Minibinder design against a Microbotryum thioredoxin domain-containing protein

The binder covered a patch of a thioredoxin domain-containing protein from Microbotryum that took in the Trp-Cys-Gly-Pro-Cys motif typical of this fold, a neighboring helix and the loops nearby. The binder itself was a 64-residue minibinder that met this surface with two helices. All structures and binding changes described here came from computation, and none was measured.

Target sequence: MSLQSLRTSLLHSTRSLTQTRPSHSTVLTRSSFILRRSQHTLSATPEQFKDAIKSEQTTLVDFYAEWCGPCKQLTPVLKQVIPSDSQDVHLVTIDTDDHYELASEYKISALPTVIAFRNGEPIGKFVGGRNQSGVESFLEEVQA

Starting binder sequence: YRFSEKDLEEIRFSFELYRSQKRLELEYMLENPPSEEQLRQFEQWERDFIEHFRRKLRRFGFIR

Folding the sequences together gives this model.
């Protein structure tokens, strides 16, 4: 069944007594909201980072610090390009002051640094701020 | 009072990263003279770092 068929089925389920019973409707409603979890993992822990990069989906990791002005300019651009309901890319942000050992492991020496991962492997990297078209170009490159 | 090797590594990493970042900003400004507004932005970013660094020192017990 396609996802489009599921949406149509949900509307038809409201007409069906067995599929629209309160327990099923309540679970589906809560599960629907939960299943639409943000594709943004902001201020991630090292554990969340390690789990996220293992995905077959592209994970874009933004290494930042609260004192870094260009980082504050980049993060909104990343969120614009990667909406919270993205189906293609997971945005993770890592505070390098909170998680300096992780940042050191990835040899972060300038901010912002953005690394793309797939299946646990880095597949691309850029350093410094980028505008929207620059981020879009980077994503097209690493997903090709 | 405890200053572990990890605490010192964290402080060193934070300072080295900040210094590297400020070097890049300076190099950019030499080729792209900043506007008054950009200078105010740089001043605000510096205040943010000082406040962040103060919080880190307080966490490690270097200051109250």
């Amino acid at each position: 069944m396609s996802l489009q068929s599921l949406r149509t089925s949900l509307l038809h389920s409201t007409r069906s007594l067995t599929q629209t019973r309160p327990s099923h409707s309540t679970v589906l409603t809560r599960s629907s909201f939960i299943l639409r979890r943000s594709q943004h993992t902001l201020s991630a822990t090292p554990e969340q980072f390690k789990d996220a990069i293992k995905s077959e989906q592209t994970t874009l990791v933004d290494f930042y610090a609260e004192w870094c002005g260009p980082c504050k300019q980049l993060t909104p651009v990343l969120k614009q390009v990667i909406p919270s309901d993205s189906q293609d890319v997971h945005l993770v942000t890592i505070d390098t002051d909170d998680h300096y050992e992780l940042a050191s492991e990835y040899k972060i020496s300038a901010l912002p640094t953005v690394i793309a991962f797939r299946n646990g492997e880095p597949i691309g990297k850029f350093v410094g701020g980028r505008n929207q078209s620059g981020v879009e170009s980077f994503l097209e490159e690493v997903q090709a | 009072y405890r200053f572990s090797e990890k605490d010192l590594e964290e402080i060193r990493f934070s300072f080295e990263l900040y210094r590297s970042q400020k070097r890049l900003e300076l190099e950019y400004m030499l080729e792209n003279p900043p506007s008054e507004e950009q200078l105010r932005q740089f001043e605000q970013w510096e205040r943010d770092f000082i406040e962040h660094f103060r919080r880190k020192l307080r966490r490690f017990g270097f200051i109250r």

At the start, the binder's first helix ran from the target's Tyr100 past the loop holding Ser109 and Leu111, while its second helix lay by the target's Trp67 and Pro70. Every substitution was made in the binder, on the running best at the time.

Trial 1. S20G removed a first-helix side chain that had hydrogen-bonded to the backbone of the target's Ser109. Predicted binding strength for the variant was far higher than for the starting design, and it became the running best. Gly20 only grazed the target's Ser109 and Ala110, but its neighbors rearranged. The binder's Leu17 traded Ala110 for Thr96 and Ile108, Lys6 settled against Tyr100, and Gln21 lost its hydrogen bond and packing with Leu111. Removing the side chain may have let the helix sit more comfortably against the loop, outweighing the lost hydrogen bonds.

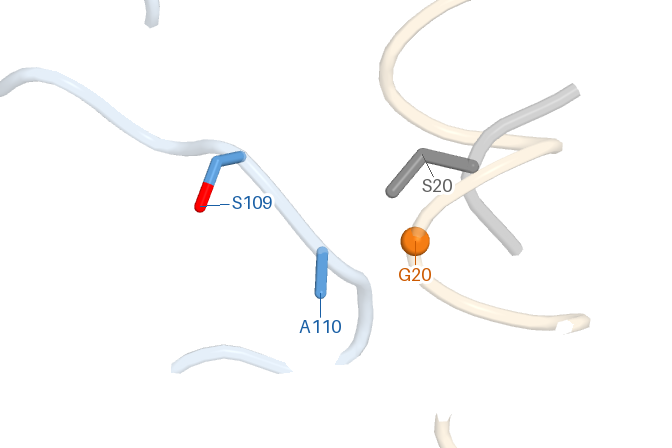
S20G beside the target's Ser109 and Ala110, with the old side chain in gray, the new residue in orange and target residues in blue. These views use one predicted model apiece and draw its polar contacts as dashes; a bond that most other predictions lack is treated as absent in the text.

Trial 2. Q21M replaced a first-helix glutamine that now rested against the target's Pro70. In this binder, the substitution was predicted to boost binding, and it was carried forward. Met21 kept Pro70 and also reached the target's Trp67 and Cys68. A flexible, nonpolar side chain probably suited this hydrophobic motif better than an amide did.

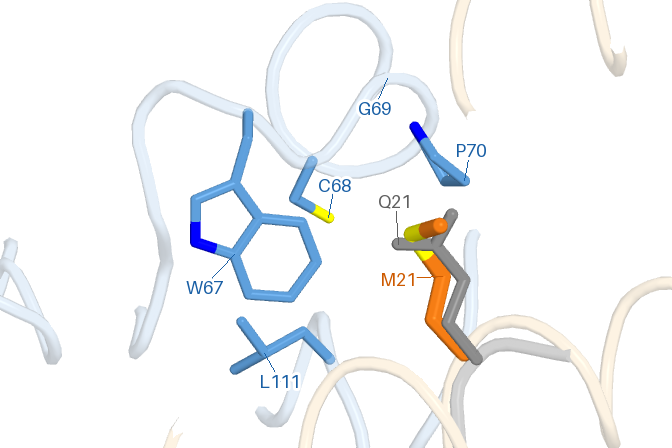
Q21M with the target's Trp67, Cys68, Gly69, Pro70 and Leu111.

Trial 3. K6R changed a lysine early in the first helix that lay against the target's Tyr100 and formed a salt bridge with Glu101. In comparison to the running best, the variant showed essentially no change in computed affinity, so Lys6 stayed. Arg6 preserved both interactions and showed a backbone hydrogen bond with Tyr100. The two long, positive side chains apparently did much the same job.

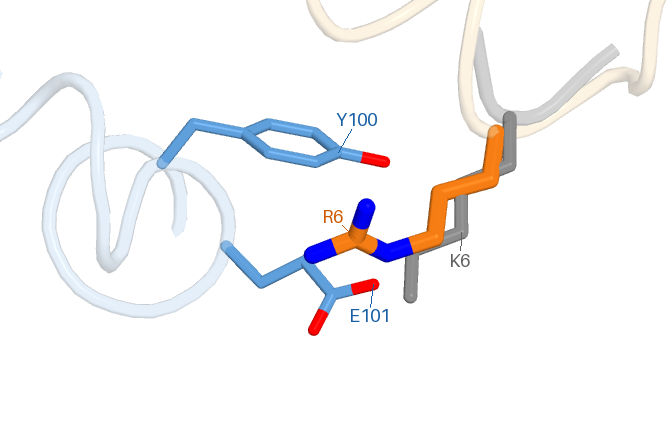
K6R with the target's Tyr100 and Glu101.

Trial 4. F13K and D48E were made together. Phe13, in the first helix, had covered the target's Tyr100, Ala103 and Ser104, while Asp48, in the second, only skimmed Trp67 and Lys72. Modelled binding strength seemed level with the running best, and neither was kept. Lys13 covered the same residues and hydrogen-bonded to the backbone of Ile108, and Glu48 formed a salt bridge with Lys72. The binder's Glu16 and Leu17 also gained contact with Ser109 and Ala110, respectively. The new polar bonds may have merely repaid the cost of shedding water, or the two substitutions may have offset each other.

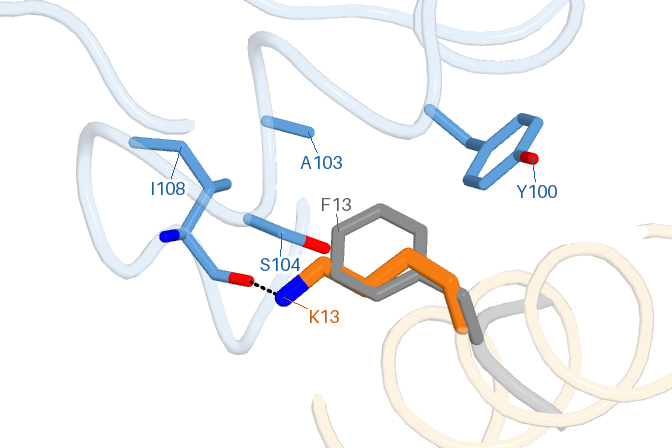
F13K with the target's Tyr100, Ala103, Ser104 and Ile108.

Trial 5. K6N and D48T replaced the lysine beside the target's Tyr100 and Glu101 and the aspartate at the fringe of Trp67 and Lys72. The pair did not appreciably alter predicted binding and was set aside. Asn6 had a backbone hydrogen bond with Tyr100 but no salt bridge, and Thr48 leaned on Trp67. The salt bridge therefore looked dispensable, although Thr48 could have masked its loss.

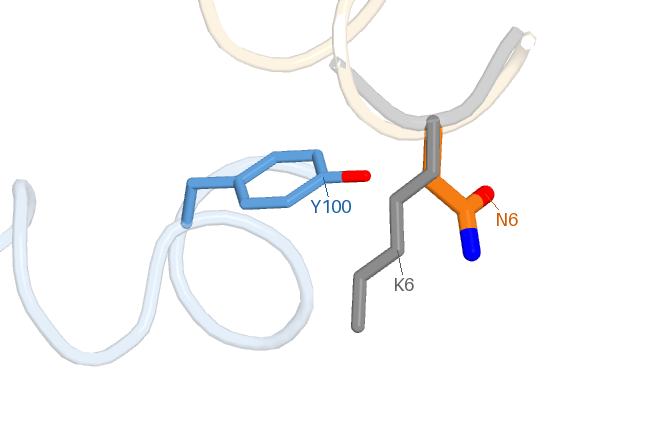
K6N beside the target's Tyr100, with the old binder laid onto the new pose.

Trial 6. M21L exchanged the methionine touching the target's Trp67, Cys68 and Pro70 for another hydrophobic residue. The variant showed a loss of expected affinity relative to the running best, and Met21 was retained. Leu21 still met Trp67 and Pro70 but no longer Cys68. Hydrophobicity alone seemed insufficient, perhaps because the shorter, branched leucine could not reach in as methionine did.

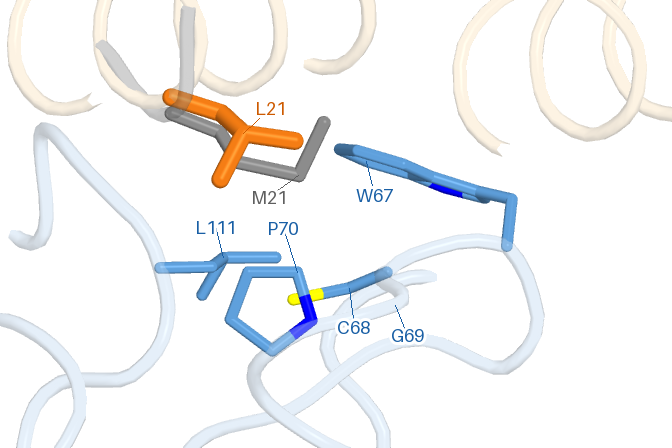
M21L with the target's Trp67, Cys68, Gly69, Pro70 and Leu111.

Trial 7. L24V shortened a first-helix residue in light contact with the target's Ala110, Leu111, Val127 and Gly128. Predicted binding strength was lower than for the running best, so the variant was dropped. Val24 no longer brushed Leu111, and the binder's His52 lost its packing against Asp97. Valine's shorter reach and weaker preference for helices may both have contributed, though such faint contacts explained little.

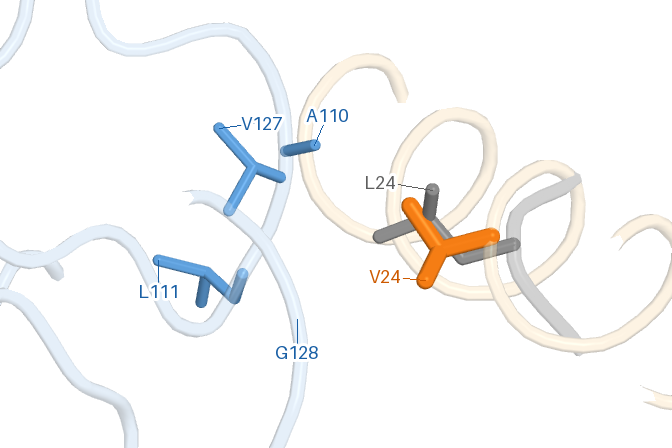
L24V with the target's Ala110, Leu111, Val127 and Gly128.

Trial 8. L24Y put an aromatic ring in place of the same leucine, at the edge of the target's Ala110, Leu111, Val127 and Gly128. This substitution was computed to reduce binding, and Leu24 stayed. Tyr24 pressed more firmly on Ala110 and Val127, yet lost the light touch on Leu111 and Gly128. With both a smaller and a larger residue faring worse, leucine's shape probably mattered more than the sheer amount of contact.

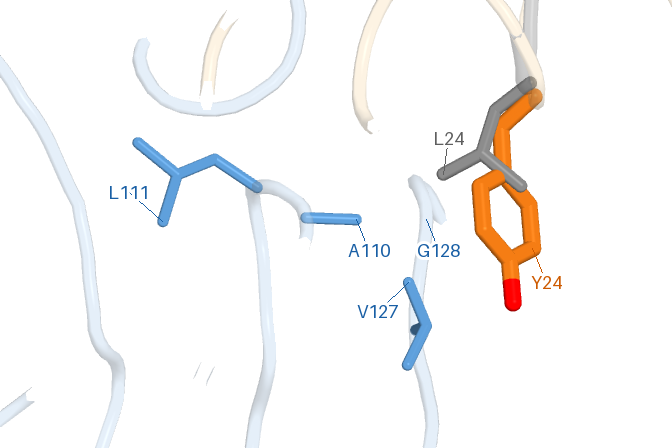
L24Y with the target's Ala110, Leu111, Val127 and Gly128.

Trial 9. R23L replaced a first-helix arginine that had no lasting contact with the target. Compared with the running best, the binder carrying it showed no real change in modelled affinity, and it was not adopted. Leu23 did not engage the target either, which likely explained why removing the charge mattered so little.

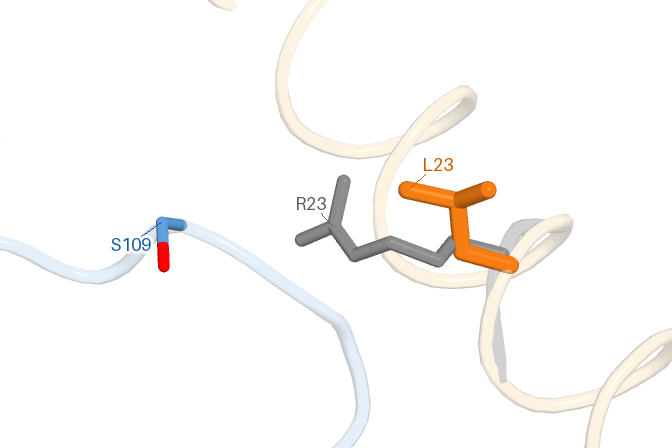
R23L with the target's Ser109.

Trial 10. H52N changed a second-helix histidine that lay against the target's Trp67 and Asp97 and hydrogen-bonded to the latter. Computed binding strength seemed level with the running best, which stayed as it was. Asn52 kept Trp67 but let go of Asp97, while the binder's Phe13 picked up Ile108. Either the bond to Asp97 was worth little or the new packing made up for it.

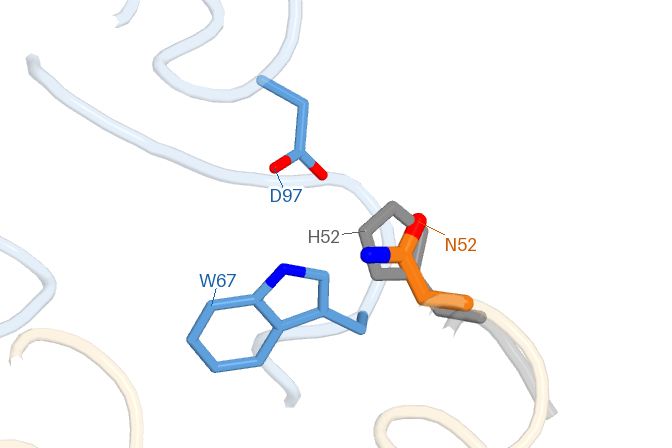
H52N with the target's Trp67 and Asp97.

Trial 11. E16D and L17P altered adjacent residues in the first helix. Glu16 had just grazed the target's Ser109, whereas Leu17 sat among Trp67, Thr96, Ile108, Ser109 and Leu111. Together they were predicted to reduce binding sharply, and both were discarded. The variant could not be placed reliably on the target, so its contacts were unknown. Proline was the likelier cause, since it disrupts helical hydrogen bonding and here replaced a central side chain, but neither substitution was tested alone.

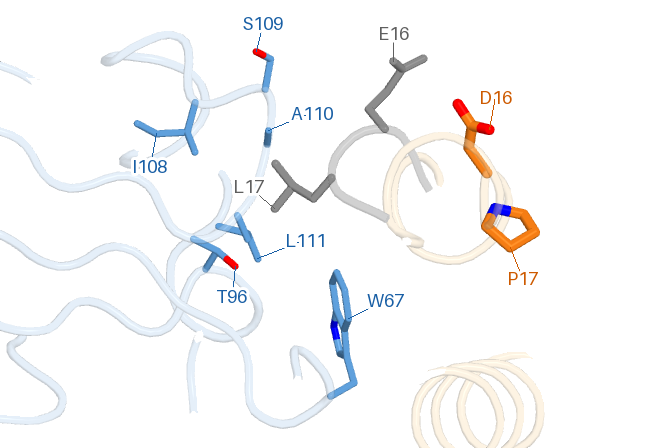
L17P and E16D, with the variant laid onto the earlier design's pose, near the target's Trp67, Thr96, Ile108, Ser109, Ala110 and Leu111.

Trial 12. K6Q removed the charge from the lysine that rested on the target's Tyr100 and paired with Glu101. Against the running best, the variant showed about the same predicted affinity and was not carried forward. Gln6 still lay on Tyr100, had a backbone hydrogen bond with it, and swapped the salt bridge for a hydrogen bond to Glu101. In line with the arginine and asparagine variants, this suggested that the position accepted various polar residues and needed no charge.

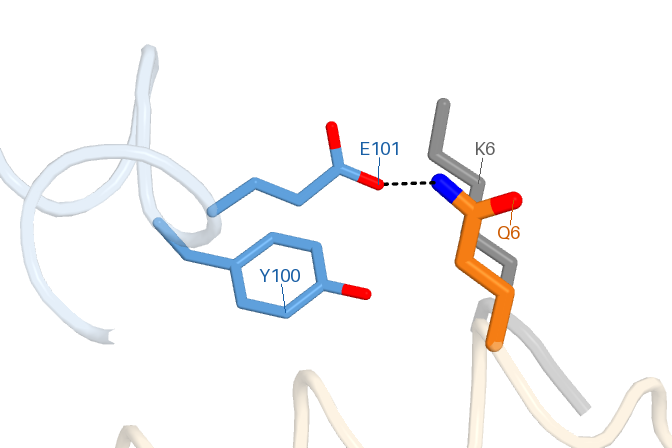
K6Q with the target's Tyr100 and Glu101.

Trial 13. L17Y and M21L changed the leucine enclosed by the target's Trp67, Thr96, Ile108, Ser109 and Leu111 and the methionine on Trp67, Cys68 and Pro70. Expected binding strength was far lower than for the running best, and the pair was rejected. No trustworthy bound arrangement emerged. Since M21L alone had caused a smaller drop, L17Y probably added to the damage, perhaps because its ring and hydroxyl did not fit the space leucine had filled.

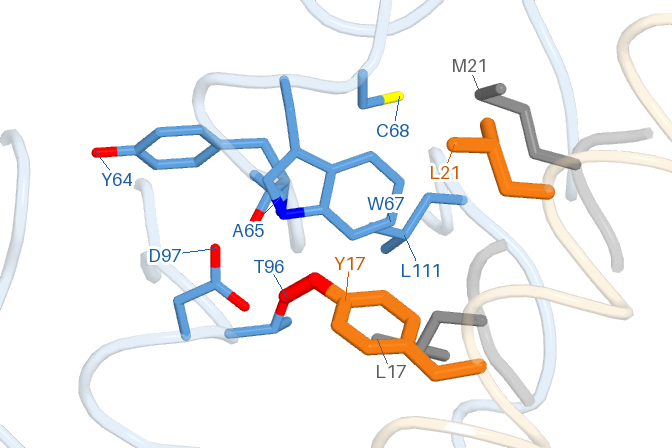
L17Y and M21L with target residues including Trp67, Cys68, Thr96, Asp97 and Leu111.

Trial 14. F13L and Q41E replaced the phenylalanine over the target's Tyr100, Ala103 and Ser104 and a second-helix glutamine that skimmed Gln73. In this binder, they left modelled binding about where it was, and neither was kept. Leu13 held only Tyr100, Glu41 remained marginal at Gln73, and the binder's Leu17 gained Ala110. As with Lys13, contact with Tyr100 survived, hinting that an aromatic ring was not essential, though both variants carried a second substitution.

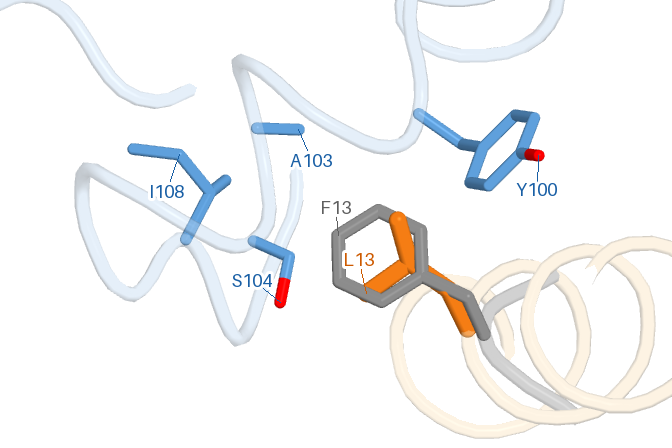
F13L with the target's Tyr100, Ala103, Ser104 and Ile108.

Trial 15. M21R put a long, charged side chain where methionine had met the target's Trp67, Cys68 and Pro70. The binder carrying it showed a loss of computed affinity, and the running best stood. Arg21 reached Cys68 and Pro70 but not Trp67, and its charge was probably unwelcome on this nonpolar surface. Of the residues tried here, only methionine engaged Trp67, Cys68 and Pro70 together.

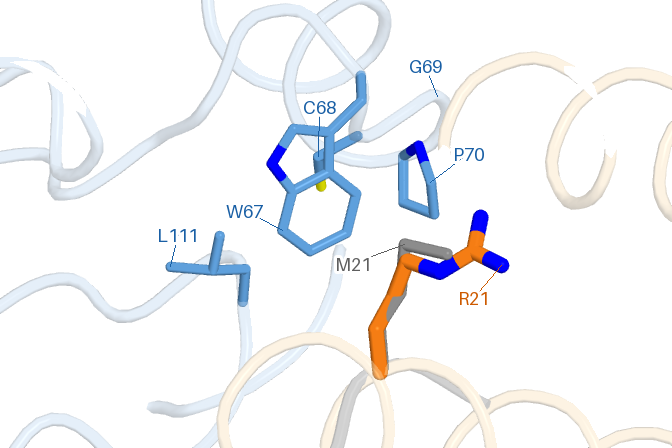
M21R with the target's Trp67, Cys68, Gly69, Pro70 and Leu111.

Trial 16. S14M and F15Y were made together in the first helix. Ser14 had been in faint contact with the target's Trp67 and Asp97, and Phe15 had no consistent partner on the target. Predicted binding strength was higher than for the running best, and both were carried forward. Met14 lay against Trp67, while Tyr15 stayed out of the interface. The binder's Leu24 firmed up against Val127, and His52 left Asp97, hydrogen bond included, for Glu66. Extra nonpolar cover for Trp67 was a plausible reason, but the substitutions were not separated, so neither could be credited alone.

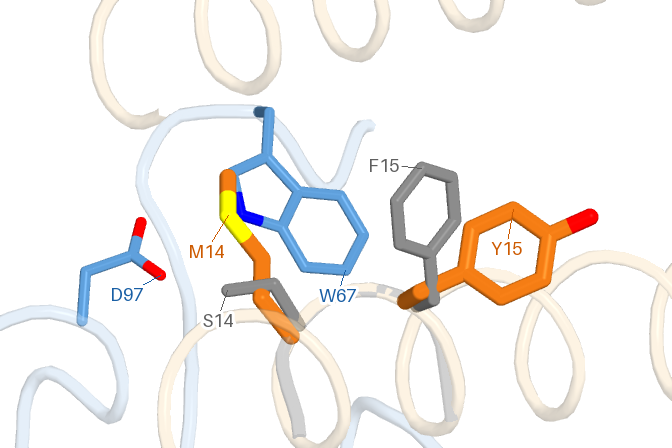
S14M and F15Y with the target's Trp67 and Asp97.

The best design overall carried S20G, Q21M, S14M and F15Y. It was predicted to bind far better than the starting design, and its interface was modelled with confidence.

Final binder sequence: YRFSEKDLEEIRFMYELYRGMKRLELEYMLENPPSEEQLRQFEQWERDFIEHFRRKLRRFGFIR

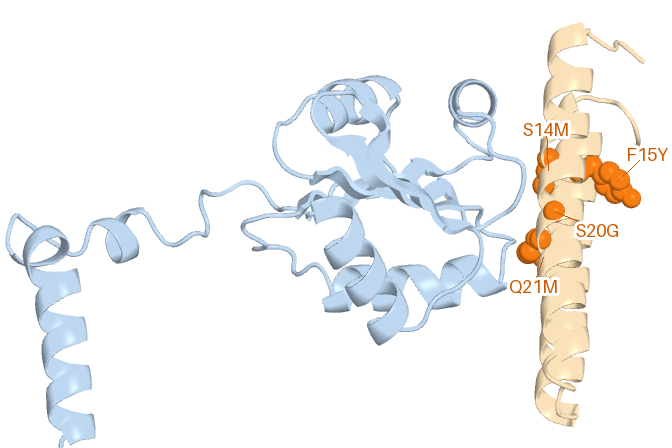
The whole final complex, with the target in pale blue, the binder in pale orange and side chains that differ from the start as orange spheres.

The predictions favored a binder that surrounded the target's Trp67 with nonpolar and aromatic side chains, supplied here by Met14, Leu17, Tyr18, Met21, Phe49 and His52. They favored leucine at binder position 17, between Trp67 and the Ile108 to Leu111 loop, glycine over serine at 20, flexible methionine at 21 against Cys68 and Pro70, and leucine at 24 by Val127. The binder's Trp45 covered Gly69, Pro70 and Gln73, and Lys6, Glu10 and Phe13 flanked Tyr100, although Trp45, Glu10, Tyr18 and Phe49 were never varied.

Binder positions 6, 13, 23, 41, 48 and 52 appeared tolerant, some only in paired substitutions, and the extra polar bonds made at the rim brought no net predicted gain. The predictions argued against glutamine, leucine or arginine at 21, valine or tyrosine at 24 and, most strongly, the paired changes that put proline or tyrosine at 17. Overall, they favored well-fitted nonpolar packing over keeping any particular hydrogen bond or salt bridge.